# Fitting a nanobody to a Flammeovirga HPt domain

How does a binder cover greasy side chains without stranding the charges beside them? That was the problem posed by this site on an HPt domain-containing protein from Flammeovirga, where leucine, isoleucine and phenylalanine lay among acidic and basic residues, across both helices and loops.

The target sequence: MKPNFIKTYLTIPLLKMKIWEEIKTFAQEEYQQLSIIKCFQRDFYDLISEARGGITENNQTLLLQSLHTLKGIAGTIGATRLQFITKEAEGMARIDNAFIDEIEHCGKVSIDALNNHCG

The starting nanobody: QVQLVESGGGSVQAGGSLRLSCAASGNIRSLDAMGWFRQAPGKEREGVAALLVRTGLTYYADSVKGRFTVSLDNAKNTVYLQMNSLKPEDTALYYCAALRVVTTGFTVDPDGTEYWGQGTQVTVSA

Predicted structure:
């Protein structure tokens, strides 16, 4: 049976905790960890805004570049579910706002998870 | 505990249309996805169409893109499959499925539960 994309996406862990715990060995104080998350959050929402702009302006290059960058920063911080859905979006022939809405939600819950694993 | 009840199956000639319905009841708050699978005799069950309840994001198997449309009536907690331009190879037992996933900020691994309907037969004659 071929895996259902939606089931696969929903069952990937939000975080690869090994990556986040390794980051915490270099940022040992909570305020340092929160600063890292805040920087990621700012970049994440900027990239979401750029991606939506790409759809609105019919600018496929901007859209795909934004998704590619988002995939990269998600991987770096250990946001594995977010990394998965952005990789899938990058490979799609057409991406609509419903897909960007889901990516945005995934990022939000990933950021919440990171914030709950500080200290 | 979720119950899924399919309806709308039947026999139709090639080129025809059918609309399947799947009503969800029970503890249906926080279902994350709903969709349709099908299984033809002697073949493996395959995904046909699905949607994420939160955003309406849809997914379709390549074999049905452009012909089938999945939709959700949130007020009735009912997912539909509109099947147009039916072909004999669409003949199968069609199952409704739903997925509930629990992921919180304190547990990053999902805890998912699948729910399945009993199936409704669709037969497309040449």
């Amino acid at each position: 049976m071929k895996p259902n994309f939606i089931k696969t996406y929903l069952t990937i862990p939000l975080l690869k905790m090994k990556i986040w715990e390794e980051i915490k060995t270099f940022a040992q104080e909570e305020y340092q960890q929160l600063s890292i998350i805040k920087c990621f959050q700012r970049d994440f929402y900027d990239l979401i805004s750029e991606a939506r702009g790409g759809i609105t302006e019919n600018n496929q290059t901007l859209l795909l570049q934004s998704l590619h960058t988002l995939k990269g920063i998600a991987g770096t911080i250990g946001a594995t579910r977010l990394q998965f859905i952005t990789k899938e979006a990058e490979g799609m022939a057409r991406i609509d706002n419903a897909f960007i809405d889901e990516i945005e939600h995934c990022g939000k819950v990933s950021i919440d998870a990171l914030n709950n694993h500080c200290g | 505990q979720v119950q899924l009840v399919e309806s709308g199956g039947g026999s139709v000639q090639a080129g025809g249309s059918l609309r399947l319905s799947c009503a969800a009841s029970g503890n249906i708050r926080s279902l994350d996805a709903m969709g349709w699978f099908r299984q033809a005799p002697g073949k493996e069950r395959e995904g046909v169409a699905a949607l994420l309840v939160r955003t309406g994001l849809t997914y379709y198997a390549d074999s049905v893109k452009g012909r089938f449309t999945v939709s959700l009536d949130n007020a009735k907690n009912t997912v539909y499959l509109q099947m147009n331009s039916l072909k004999p190879e669409d003949t199968a037992l069609y199952y409704c499925a739903a997925l509930r996933v629990v992921t919180t900020g304190f547990t990053v691994d999902p805890d998912g539960t699948e729910y399945w309907g009993q199936g409704t037969q669709v037969t497309v004659s040449a």

Every structure and binding outcome here was computed rather than measured. Each mutant was built from, and compared with, the best design so far, called the reference. Substitutions are always in the nanobody, and numbering runs sequentially along each chain, with no antibody scheme applied.

## G105P and V108G

In CDR3, G105 made a backbone hydrogen bond to target H117, while V108 paired backbones with target L14 and touched L15 and M17. The predicted call for this pair: binding was about flat, and the reference stayed.

P105 paired backbones with target L14 and L15 and met A113 and H117, whereas G108 only grazed the surface. Gains at one position may have offset losses at the other.

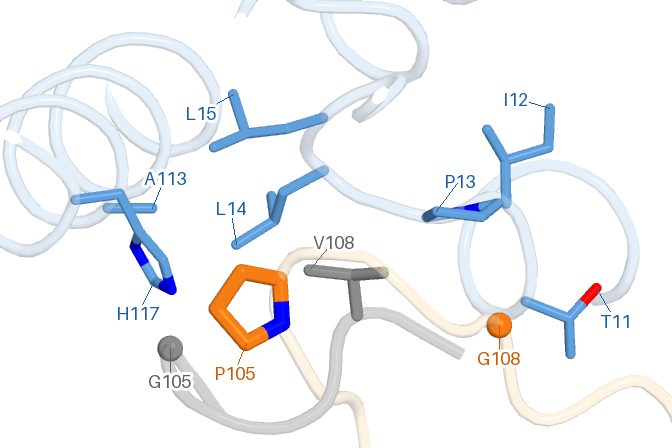
G105P and V108G near target T11, P13, L14, L15 and H117, with the old binder overlaid on the new pose, old side chains gray, new ones orange and target residues blue. Here and below, any dashes link polar atoms that lie close in one sampled model; some don't hold up in repeat predictions, and the text doesn't count them.

## L57T and E114D

L57 in CDR2 rested against target F99 and E102, and E114 in CDR3 formed a salt bridge with target K7. The predicted affinity conferred by these substitutions trailed far behind that of the reference.

The mutant could not be placed reliably. Threonine offers less nonpolar surface and aspartate less reach, so either could have been responsible.

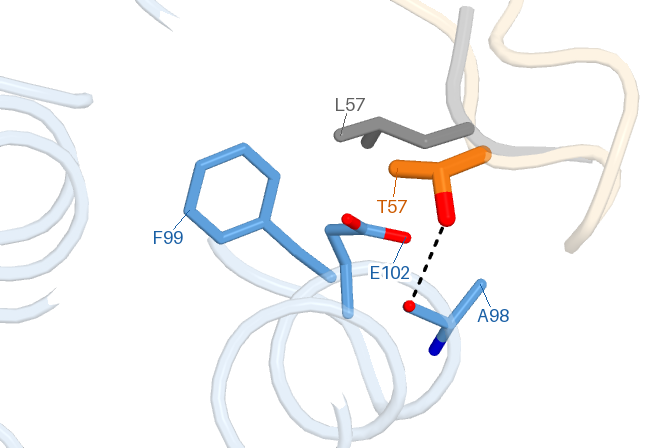
L57T beside target A98, F99 and E102.

## L52W, Y59W and G105L

In CDR2, L52 touched target I6, L10 and E102, and Y59 touched target F5 and I6; G105 had its backbone bond to target H117. For this mutant, modelled affinity declined sharply.

No trustworthy pose emerged. All three substitutions added bulk, making crowding a plausible cause.

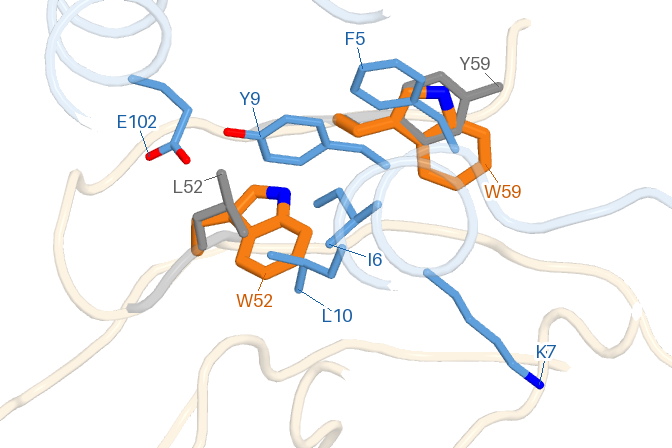
L52W and Y59W, overlaid on the earlier design's pose, near target F5, I6, L10 and E102.

## D109E and G112P

In CDR3, D109 only brushed target P13, and G112 had no lasting contact. The computed call: binding was up by a wide margin, and this mutant became the reference.

E109 now lay against target P13 and P112 against target T11, while binder F106 gained a backbone hydrogen bond to target H117. Glutamate's extra reach and proline's stiffening of the loop may both have helped.

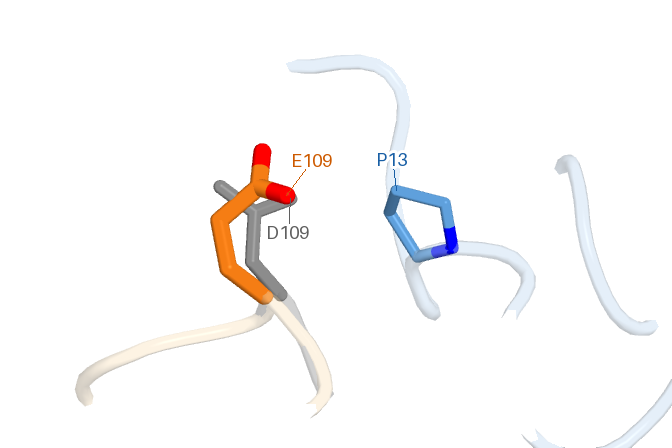
D109E beside target P13.

## A33M, Y59M and P110S

A33 in CDR1 skimmed target I6 and L10, Y59 covered target N4, F5 and I6, and P110 in CDR3 sat against target T11, I12 and P13. The mutant's expected affinity fell far short of the reference's.

M33 reached target I6, and M59 met target K2, F5, I6 and F99. S110 hydrogen-bonded to target R81 but let go of I12 and P13. The new contacts apparently could not replace the fit of the two rings.

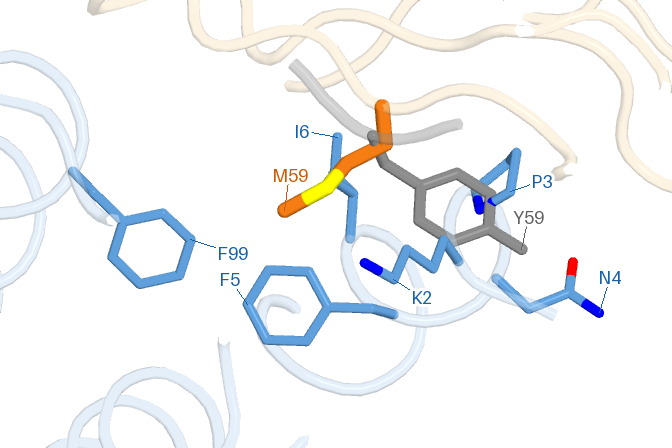
Y59M among target K2, N4, F5, I6 and F99.

## A50M and V101P

A50 in CDR2 touched target I6, and V101 in CDR3 touched target L10. For this pair, predicted affinity dropped steeply.

M50 still met target I6, but P101 made no stable contact, and binder P110 lost target P13. Proline may have distorted CDR3, though crowding by methionine was also possible.

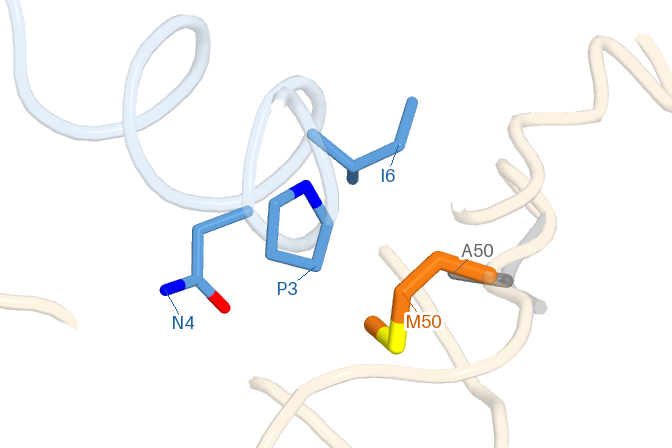
A50M near target P3, N4 and I6.

## R54H and T103F

R54 in CDR2 formed a salt bridge with target E102 and a hydrogen bond with H105. T103 in CDR3 touched target L14 and hydrogen-bonded to R81. The modelled call: binding was down.

H54 only leaned on target H105, and F103 on target L14 and R81; binder V108 also lost its backbone pairing. Trading polar bonds for simple packing seemed a poor exchange.

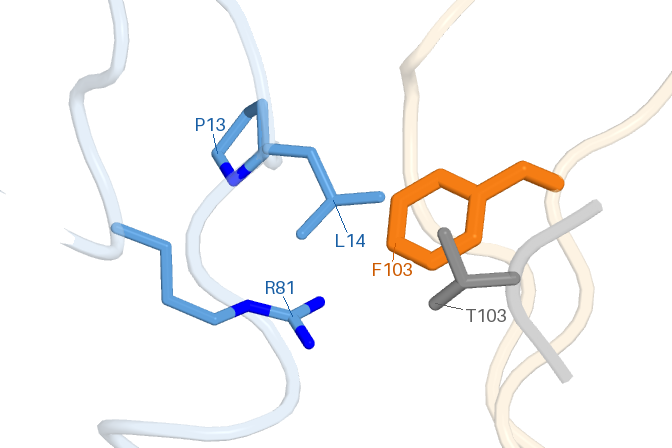
T103F beside target P13, L14 and R81.

## Y59L and P110S

Y59 lay along target N4, F5 and I6, and P110 along target T11, I12 and P13. The computed affinity of this mutant lagged far behind the reference's.

L59 exchanged target N4 for M1. S110 again bonded to target R81 while losing I12 and P13, and binder E109 lost target P13 too. That suggested a looser hold on the target loop, although P110S never appeared without a change at 59.

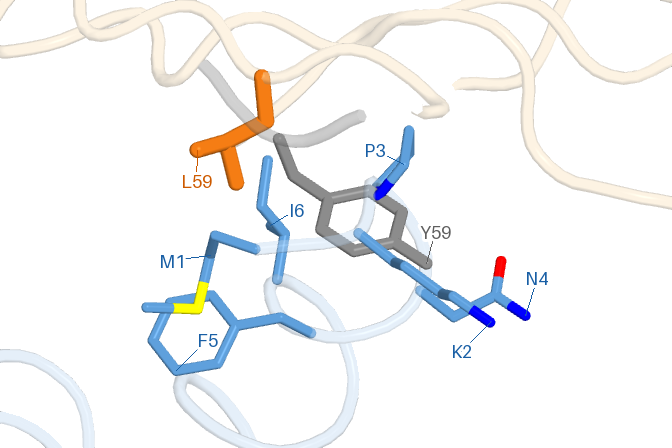
Y59L near target M1, N4, F5 and I6.

## T55I, L57I and Y59V

In CDR2, T55 touched target D101 and hydrogen-bonded to E102, L57 met target F99 and E102, and Y59 covered target N4 through I6. For this mutant, expected affinity fell heavily.

The nanobody shifted, leaving I55 and I57 touching only target E102, and V59 only target I6. Isoleucine cannot supply threonine's hydroxyl bond, and the new branched shapes probably fitted less well.

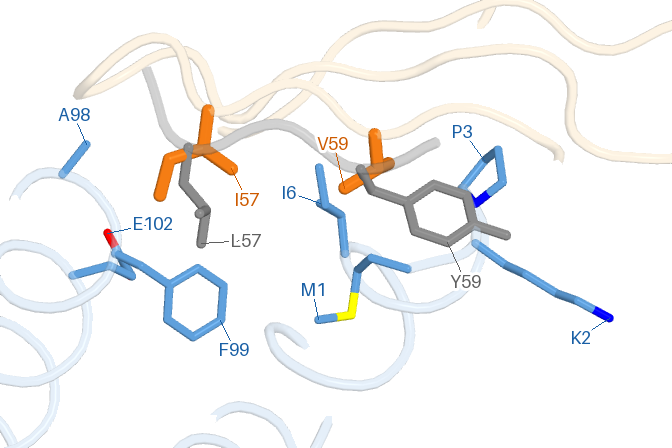
Y59V and L57I near target I6, A98, F99 and E102.

## T55N, L99K and E114D

T55 hydrogen-bonded to target E102, L99 in CDR3 nestled against target K7 and L10, and E114 paired with that same lysine. The predicted call: binding was far down.

The mutant's placement was too uncertain to read contacts from. Adding a positive charge near target K7 while shortening its acidic partner was one likely problem.

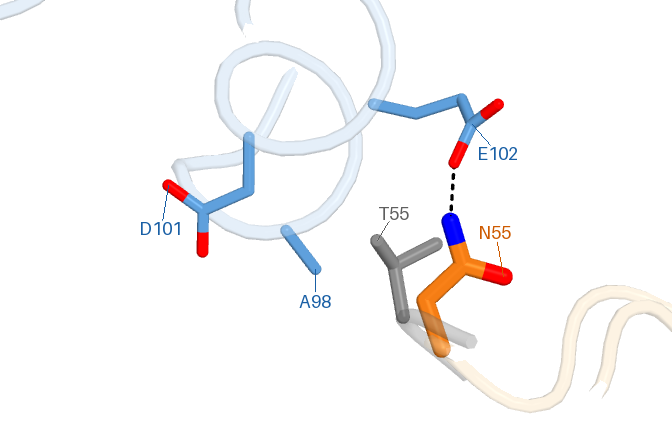
T55N beside target A98, D101 and E102.

## L52V, G105P and F106D

L52 contacted target I6, Y9, L10 and E102. G105 now only skimmed target A113, N116 and H117, while F106 touched target N116 and made a backbone bond to H117. The predicted affinity conferred by the trio exceeded that of the reference, so all three were carried forward.

P105 settled against target D112, A113 and N116, with a backbone bond to H117. V52 kept only target I6, and D106 scarcely reached the surface. Proline's new packing was an appealing explanation, but its effect was not isolated.

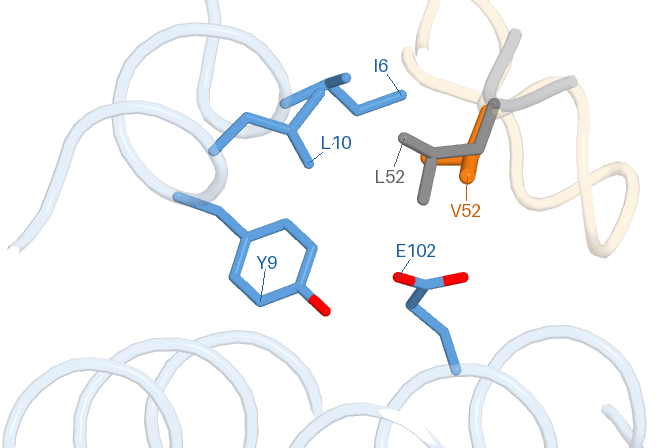
L52V near target I6, Y9, L10 and E102.

## L31F and L99E

L31 in CDR1 had no regular partner, while L99 touched target K7 and L10. For this mutant, computed affinity declined greatly.

The pose moved, F31 found no partner either, and E99 merely brushed target F5. Even a charge complementary to target K7 seemed unable to replace leucine's nonpolar packing.

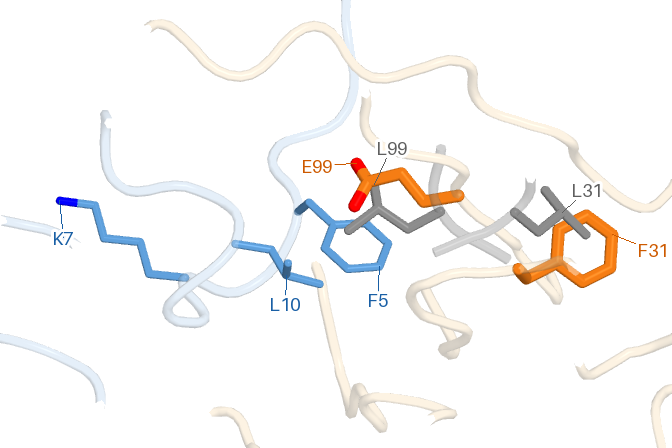
L99E and L31F with target F5, K7 and L10.

## V108I and P110Q

V108 paired backbones with target L14 and touched L15 and M17; P110 spanned target T11 through P13. The modelled call: binding was down.

I108 retained only target M17 and Q110 only target T11, while binder T103 and P105 lost their hydrogen bonds. The disturbance appeared to spread along CDR3.

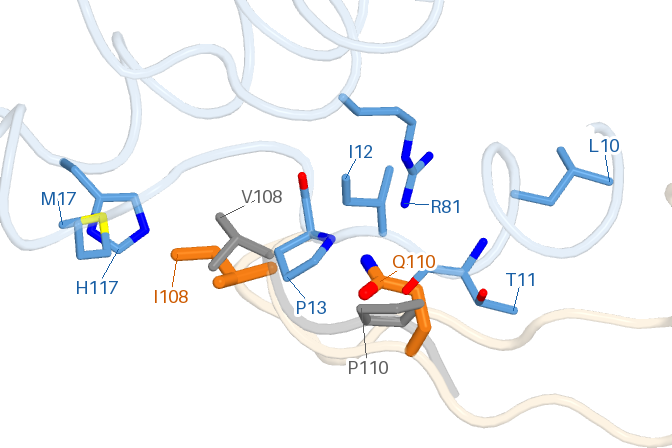
P110Q and V108I near target T11, I12, P13 and M17.

## R54P and P112F

R54 held its salt bridge with target E102 and lay against H105, while P112 touched target T11. The mutant's expected affinity ran far below that of the reference.

F112 added target K7, but P54 made no lasting contact, and binder T55, L57 and Y59 each lost a partner. Removing the charge and constraining the backbone probably unsettled CDR2.

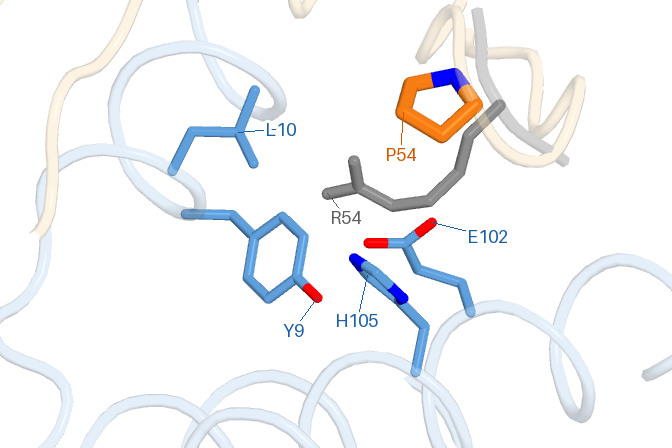
R54P near target Y9, L10, E102 and H105.

## Y59H and P105Y

Y59 covered target N4, F5 and I6, and P105 met target D112, A113 and N116. For this pair, predicted affinity held roughly steady, and the reference was kept.

H59 retained target F5 and I6. Y105 extended to target L14 and V109, with backbone bonds to N116 and H117. Histidine may have stood in for tyrosine, or gains at 105 may have masked a loss.

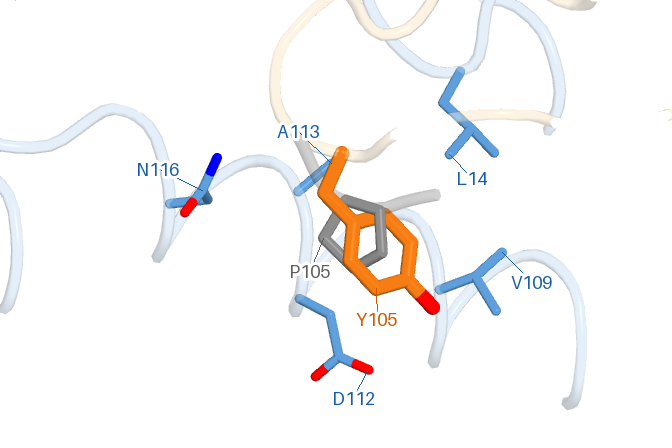
P105Y among target L14, V109, D112, A113 and N116.

## T55I, L57I and P112Q

T55 touched target D101 and bonded to E102, L57 contacted target F5, F99 and E102, and P112 met target T11. The computed call: binding was down sharply.

No dependable pose was found. T55I and L57I had now appeared together in two large losses, casting suspicion on them without clearing P112Q.

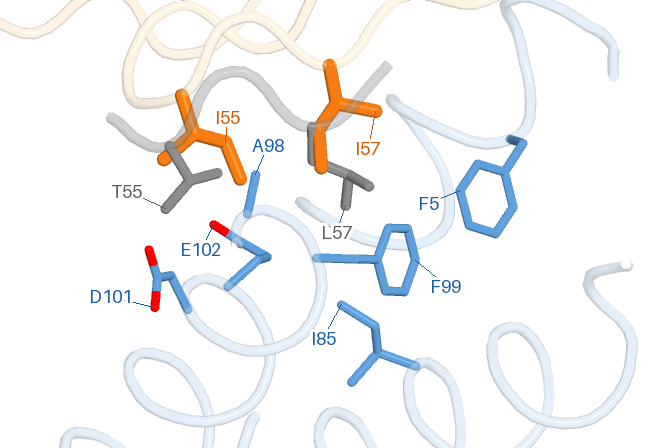
L57I and T55I near target F5, F99, D101 and E102.

## D32M and P105I

D32 in CDR1 touched target L10, and P105 lay against target D112, A113 and N116, with a backbone bond to H117. The modelled affinity conferred by these substitutions trailed that of the reference.

M32 and I105 kept the same partners, so the contacts did not explain the decline.

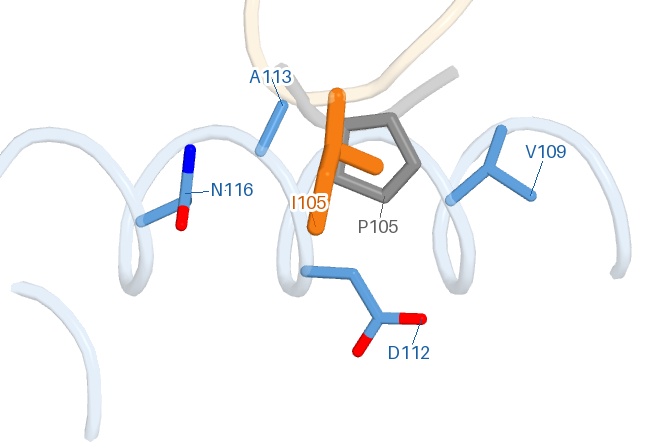
P105I beside target V109, D112, A113 and N116.

## L51E and L99R

L51 in CDR2 grazed target I6, while L99 rested on target K7 and L10. For this mutant, predicted affinity dropped steeply.

In a shifted pose, E51 had no stable contact, and R99 met target F5 and bonded to the backbone of I6. Binder T55 lost its bond to target E102. Charge at 99 again looked disruptive, although L51E may have contributed.

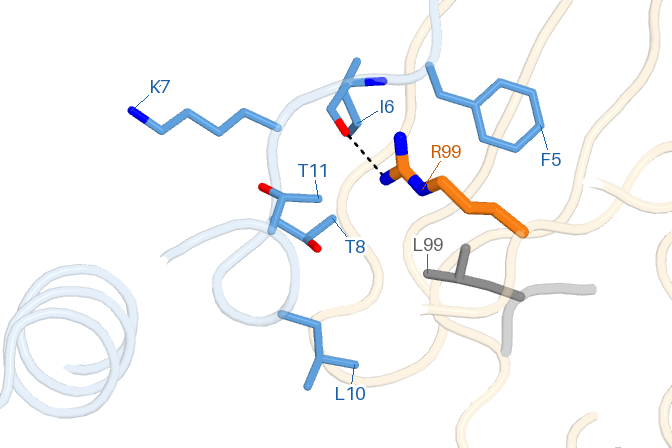
L99R near target F5, I6, K7 and L10.

## The resulting nanobody

The best design carried D109E and G112P together with L52V, G105P and F106D. It was predicted to bind far better than the start, with a confidently modelled interface.

Its sequence: QVQLVESGGGSVQAGGSLRLSCAASGNIRSLDAMGWFRQAPGKEREGVAALVVRTGLTYYADSVKGRFTVSLDNAKNTVYLQMNSLKPEDTALYYCAALRVVTTPDTVEPDPTEYWGQGTQVTVSA

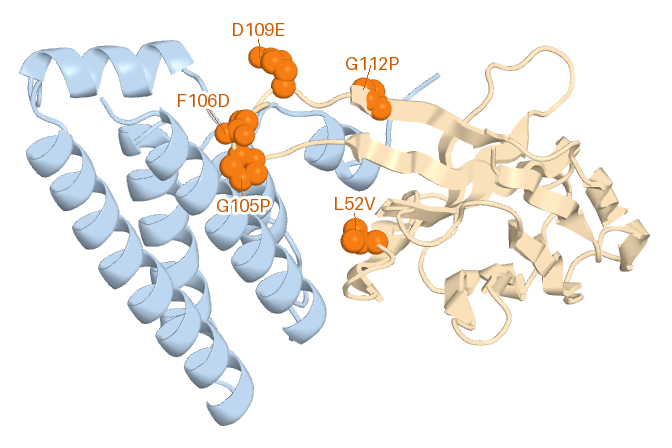
The whole final complex, with the target pale blue, the binder pale orange and side chains that differ from the start as orange spheres.

## What this target wants

Substitutions always came in groups, so preferences at single positions remain inferences.

In CDR2, the predictions favored polar partners for target E102: a positive charge at 54 and a hydroxyl at 55. Around these they favored leucine at 57 against target F5 and F99, a modest aliphatic residue at 52 against target I6, and tyrosine, or perhaps histidine, at 59.

In CDR3, they favored nonpolar L99 and V101 over target L10, T103 bonded to target R81, and E114 reaching target K7. V108, E109, P110 and P112 followed the target from T11 to M17. Proline at 105 suited the target's C-terminal helix, though tyrosine seemed tolerable too.

The predictions argued against charge of either sign at 99, replacing the prolines at 110 and 112, shortening E114, beta-branching at 57, and paired tryptophans at 52 and 59. Proline was no general remedy: it accompanied gains where the start had glycine, but large losses at 54 and 101, where it displaced a side chain already in contact with the target.